# Side-chain swaps in a minibinder for a YbaB/EbfC family protein

Our starting design is a 64-residue minibinder that lays two helices, joined by a short loop, against a YbaB/EbfC family nucleoid-associated protein from Amycolatopsis. Every structure and outcome we will see is computed, not measured.

Here is the target: MTGYGERLAAIRASAADGGVTVVVDLHGALVDLRFERRALTRSPHELAELIRRLAAEAGTDALQQGQEVLGDLLPSGSAEQPEARSRHAEPDSLLPATWAT

And here is the starting binder: SLMKLYKSFMKDFKKNFPKKWKKILRKKGVFSEKEVEDLVEAVYKDALKLPLKFFKNLFKKANS

Backbone model:
Amino acid sequence: MTGYGERLAAIRASAADGGVTVVVDLHGALVDLRFERRALTRSPHELAELIRRLAAEAGTDALQQGQEVLGDLLPSGSAEQPEARSRHAEPDSLLPATWAT
Amino acid sequence: SLMKLYKSFMKDFKKNFPKKWKKILRKKGVFSEKEVEDLVEAVYKDALKLPLKFFKNLFKKANS
Repeated sequence: MTGYGERLAAIRASAADGGVTVVVDLHGALVDLRFERRALTRSPHELAELIRRLAAEAGTDALQQGQEVLGDLLPSGSAEQPEARSRHAEPDSLLPATWAT
Repeated sequence: SLMKLYKSFMKDFKKNFPKKWKKILRKKGVFSEKEVEDLVEAVYKDALKLPLKFFKNLFKKANS
């Protein structure tokens, strides 16, 4: 179990316009779709175009949130590790080597 | 690792994305089956491009 896996799975992003709200997860899969009364005056074609645009906007937002979560995993930036991952026996390994082998 | 995360992401994406979109769109009752299929195809194509660019950039940064 990892806290990052739960944070990634919990990501939701939404976009709304014209009485339509689209909510997606990190995969861009639809989590919720809401129509207010004003949205229902549009044709199905207009609704589809609006939904497609909102899904793209929400999906971009969701991936930016995911980048923040993954940024916590990747300790990059100014405090970079020296050359040579001298601790090769434990790079990214969360389990003791004695168990894994 | 980033590769393991990418593979898991793409597996779940391909499996669940169309089903979740179709399920909700069909429940709204405002789209024909053809309109549902066309919209899901369009959003799938759009969604496929974003994670590919996102993970590609992460791999480039991780190789620094």

The binder's first helix follows the target's loop and strand from D25 to F35, with binder W21 reaching across to target I51 and A55. The connecting loop sets F31 against target P44, L47, A48 and I51. The second helix passes target R52 and brings F54 to target L63, G66, Q67 and L70.

Each swap is made in the binder, and each mutant is compared with the baseline, the best design so far.

## A42I

With A42I, predicted affinity stays about where it was. In the second helix, alanine and isoleucine both touch target R52, so the extra carbons find no new partner. We keep the starting baseline.

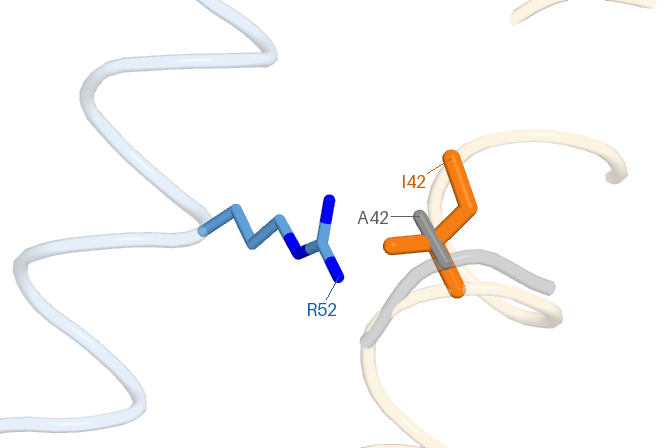
A42I beside target R52, with the old side chain gray, the new one orange and target residues blue. Dashes in these pictures mark polar contacts in a single prediction; only those that persist from model to model count as bonds in the text.

## L5V

The L5V mutant's predicted affinity seems much the same as the baseline's. Leucine, early in the first helix, reaches target L70, while the shorter valine has no lasting partner. That contact appears dispensable, but removing it gains nothing, so L5 stays.

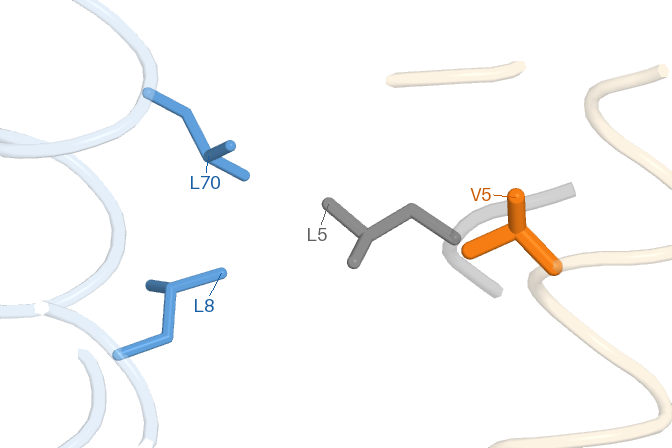
L5V with target L8 and L70.

## K28V

Introducing K28V roughly preserves predicted affinity. At the end of the first helix, lysine lies against target L33 and F35 and hydrogen-bonds to the L33 backbone. Valine keeps both contacts without the bond, suggesting that the bond matters little here. The baseline is unchanged.

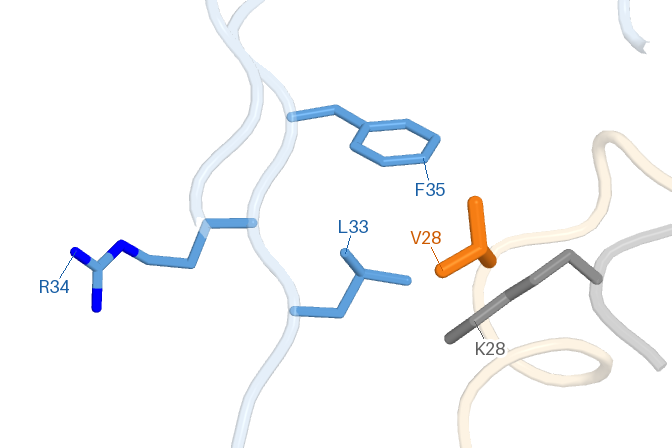
K28V with target L33, R34 and F35.

## I24V

Put to the test, I24V is expected to come out level with the baseline. This first-helix isoleucine covers target L30, V31 and L33. Valine, one carbon smaller, lets go of V31. Binder D12 also loses target H27, and binder K20 loses its salt bridge to target D25. These losses seem tolerable, but we keep I24.

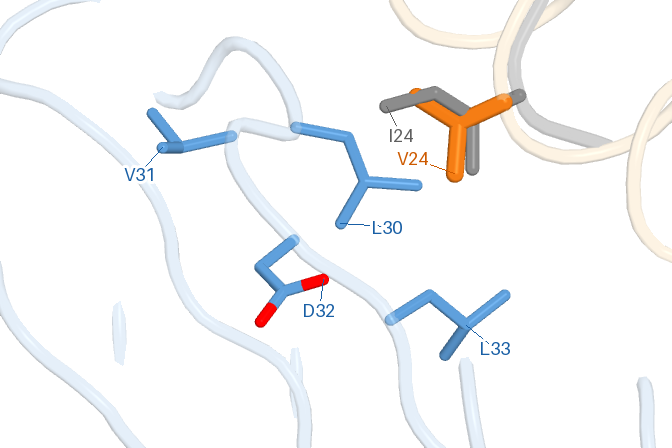
I24V with target L30, V31, D32 and L33.

## K28Q

With K28Q included, the binder should track the baseline closely in predicted binding. Glutamine keeps the contacts with target L33 and F35 and the hydrogen bond to the L33 backbone. As with valine, the positive charge appears unnecessary. The swap is not adopted.

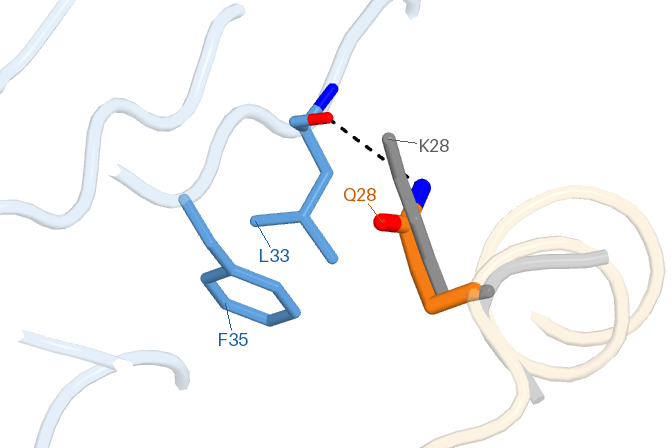
K28Q with target L33 and F35, the old binder overlaid on the new pose.

## F9H, L39K and P51Q

Together, F9H, L39K and P51Q produce far tighter predicted binding. In the first helix, histidine 9 keeps phenylalanine's contacts with target L26 and H27 and adds two hydrogen bonds to H27, one involving backbone. In the second helix, proline 51 only grazed target L63, whereas glutamine touches target H27 and hydrogen-bonds to the backbone of target L26.

Lysine 39 keeps target A48 and R52 but gives up target I51. It forms a salt bridge with target E49, while bringing its positive charge close to that of R52. Elsewhere, binder F17 gains target H27, and binder D12, V30 and L50 lose target H27, F35 and L63, respectively.

The new hydrogen bonds to the target loop are a plausible explanation, though this mutant cannot divide the credit. All three swaps enter the baseline.

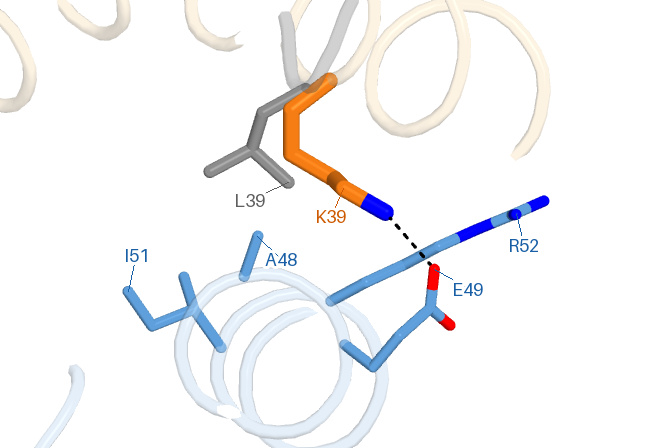
L39K with target A48, E49, I51 and R52.

## Q51I

With Q51I, predicted affinity falls far below the new baseline's. The mutant cannot be placed reliably on the target, so we have no new contacts to read. Isoleucine lacks the amide that lets glutamine bond to the backbone of target L26, which suggests that this spot suits a polar side chain. Q51 stays.

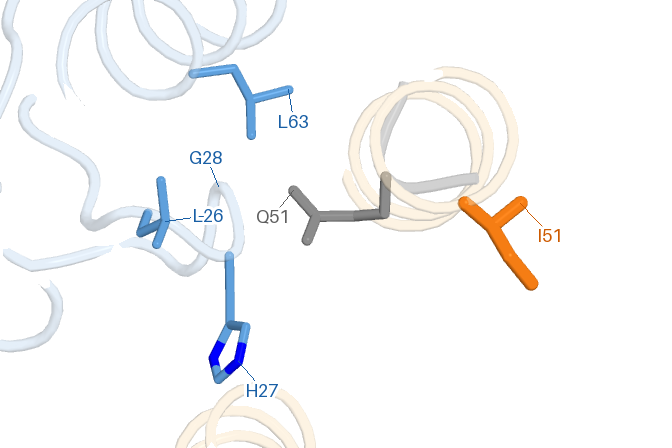
Q51I overlaid on the earlier design's pose, with target L26, H27, G28 and L63.

## L25I, K28F and F54Y

The mutant combining L25I, K28F and F54Y seems to have far lower predicted affinity, and its placement is uncertain. In the baseline, binder L25 brushes target L33 and I51, K28 meets target L33 and F35, and F54 rests on target L63, G66, Q67 and L70. We have changed a branch point, added a ring and added a hydroxyl all at once, so no single swap can be blamed from this mutant. None is kept.

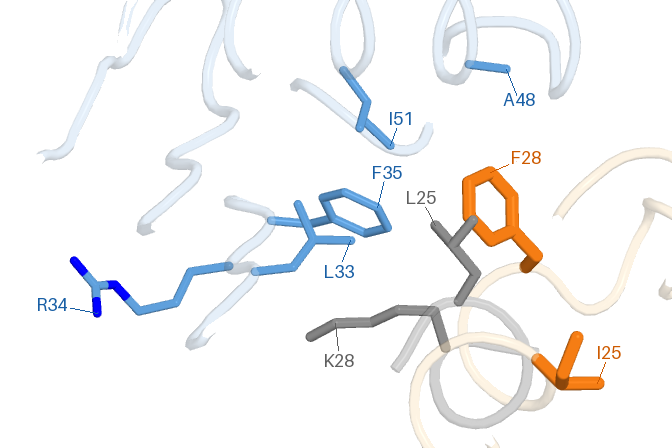
K28F and L25I overlaid on the earlier design's pose, with target L33, R34, F35, A48 and I51.

## E35I

Introducing E35I sharply lowers predicted affinity and leaves no dependable binding arrangement. The glutamate, in the second helix, only skims target P44, so its contacts do not explain the loss. Perhaps a greasy, beta-branched side chain suits this part of the binder's own helix poorly. We keep E35.

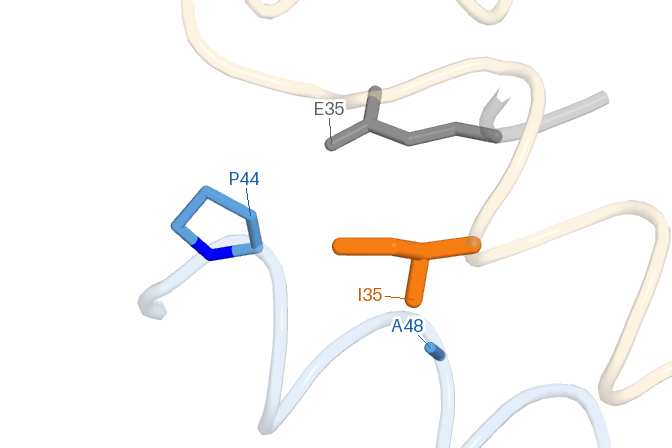
E35I with target P44 and A48.

## H9F

Tested alone, the reversal H9F is expected to finish behind the baseline. Phenylalanine still touches target L26 and H27 and keeps the backbone hydrogen bond, but the other bond to H27 disappears and the binder shifts. Binder Q51 moves its hydrogen bond from the backbone of target L26 to that of H27, while binder F17 loses target H27 and binder K39 stops resting against target R52.

So histidine does contribute, probably because its polar ring suits this loop, and it stays.

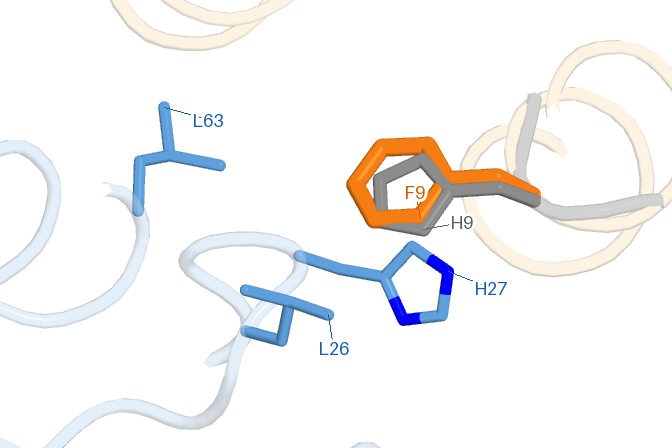
H9F with target L26, H27 and L63, the old binder overlaid on the new pose.

## K28F

With K28F as its only swap, the binder is predicted to fall far short of the baseline. No reliable arrangement replaces lysine's contacts with target L33 and F35. Losing the hydrogen bond is an unconvincing explanation, since valine lost it harmlessly, albeit in the starting design. More likely the rigid ring is too bulky here. K28 remains.

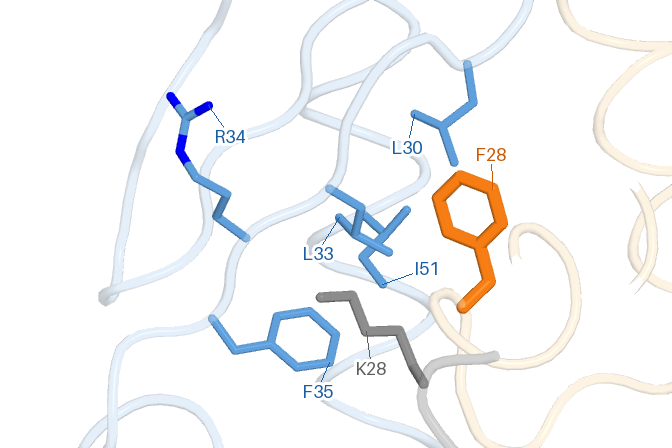
K28F overlaid on the earlier design's pose, with target L30, L33, R34, F35 and I51.

## D46R

Against the baseline, D46R produces much looser predicted binding. This second-helix aspartate forms a salt bridge with target R52. Arginine still touches R52 but sets one positive charge beside another, and binder K39 no longer rests against R52. Trading attraction for repulsion is the likely cost, and we keep D46.

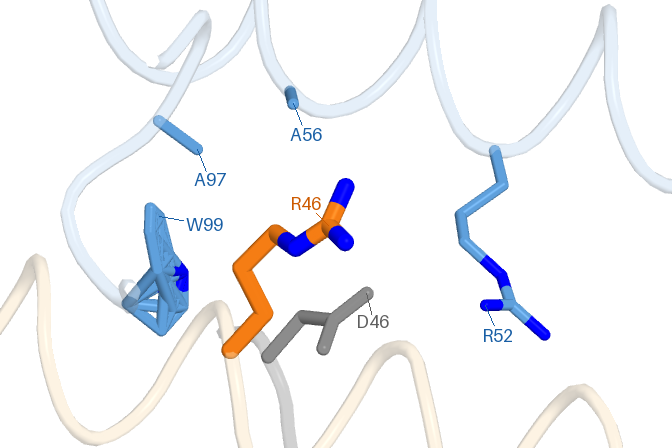
D46R with target R52, A56, A97 and W99.

## I24K, D46E and N57K

With I24K, D46E and N57K, predicted affinity drops steeply, and the binder's position cannot be trusted. Lysine 24 brings a charge to a site facing the nonpolar target residues L30, V31 and L33. Glutamate 46 lengthens the acid that paired with target R52, and N57, in the second helix, had no persistent target partner. The charge at 24 is a reasonable suspect, but it is not isolated. All three are dropped.

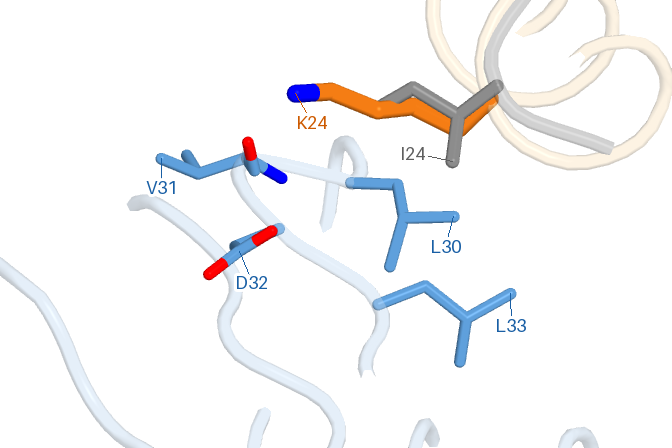
I24K overlaid on the earlier design's pose, with target L30, V31, D32 and L33.

## L25I

On its own, L25I appears far weaker than the baseline in predicted affinity, with no well-defined placement. This first-helix leucine makes only glancing contact with target L33 and I51, too little to explain the result. Branching closer to the backbone may disturb the binder's own packing. We keep L25.

Notice that L25I and K28F each cause a large loss alone, so their earlier combination tells us nothing about F54Y.

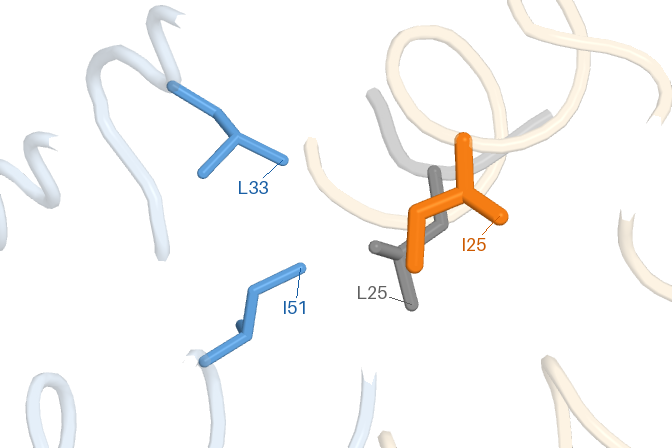
L25I overlaid on the earlier design's pose, with target L33 and I51.

## A42I on the current baseline

Introducing A42I now raises predicted affinity. Isoleucine again touches target R52, just as alanine does. This time, though, the binder shifts, and binder K39 loses both its contact with R52 and the close approach of their like charges. Relief of that repulsion may explain why a swap that was neutral in the starting design helps here. I42 joins the baseline.

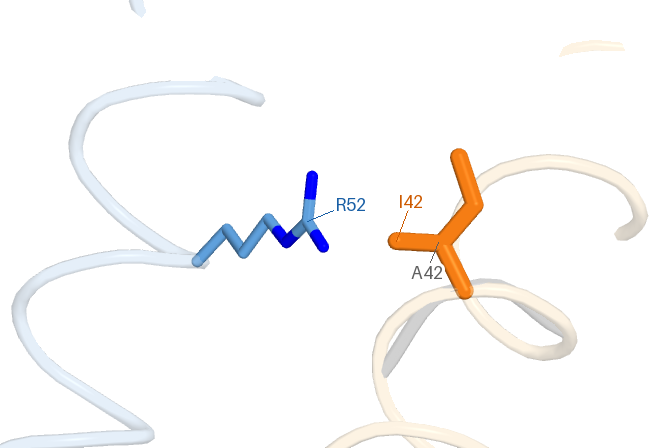
A42I with target R52, the old binder overlaid on the new pose.

## K39L

Put to the test, K39L is expected to come out ahead of that baseline. Lysine touches target A48 and forms a salt bridge with target E49. Leucine gives up the bridge, keeps A48 and regains target I51. Nonpolar packing seems worth more here than the ion pair, so lysine may never have helped the triple mutant that introduced it. We adopt L39.

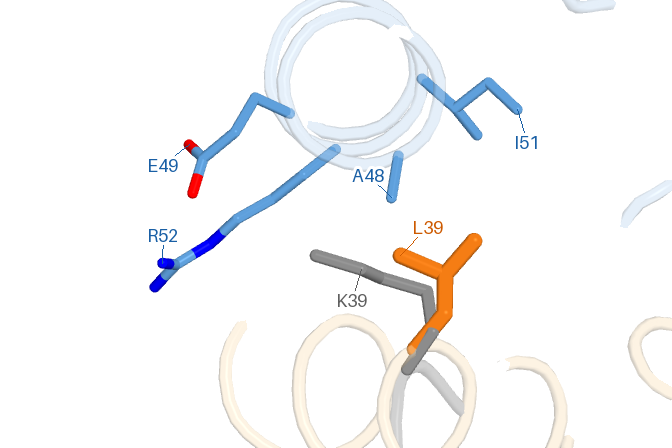
K39L with target A48, E49, I51 and R52.

## The final design

That last mutant is the best overall: SLMKLYKSHMKDFKKNFPKKWKKILRKKGVFSEKEVEDLVEIVYKDALKLQLKFFKNLFKKANS

It differs from the start by F9H, A42I and P51Q. Its predicted binding is far better, and its interface is modelled with confidence.

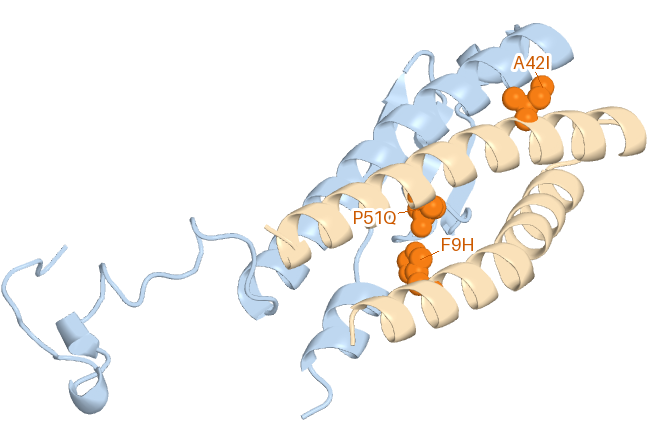
The whole final complex, with the target pale blue, the binder pale orange and side chains that differ from the start as orange spheres.

## What this target wants

At the target's L26–H27 loop, the predictions favor polar partners: histidine at binder position 9 and glutamine at 51. In the final model, H9 retains only its backbone hydrogen bond to H27, while Q51 bonds to the backbone of both loop residues.

Along the target's helix, they favor leucine at binder 39 against A48 and I51, with isoleucine at 42 and aspartate at 46 beside target R52. Along the strand, binder 24 takes isoleucine or valine and 28 takes lysine, glutamine or valine, though those alternatives were tried only in the starting design. Binder F13, F17, W21, F31, V43 and F54 supply much of the remaining nonpolar contact, but none was varied alone.

The predictions argue against a positive charge at binder 46, phenylalanine at 28, and isoleucine at 25, 35 or 51. Positions 25 and 35 remind us that a residue can matter even when it hardly meets the target.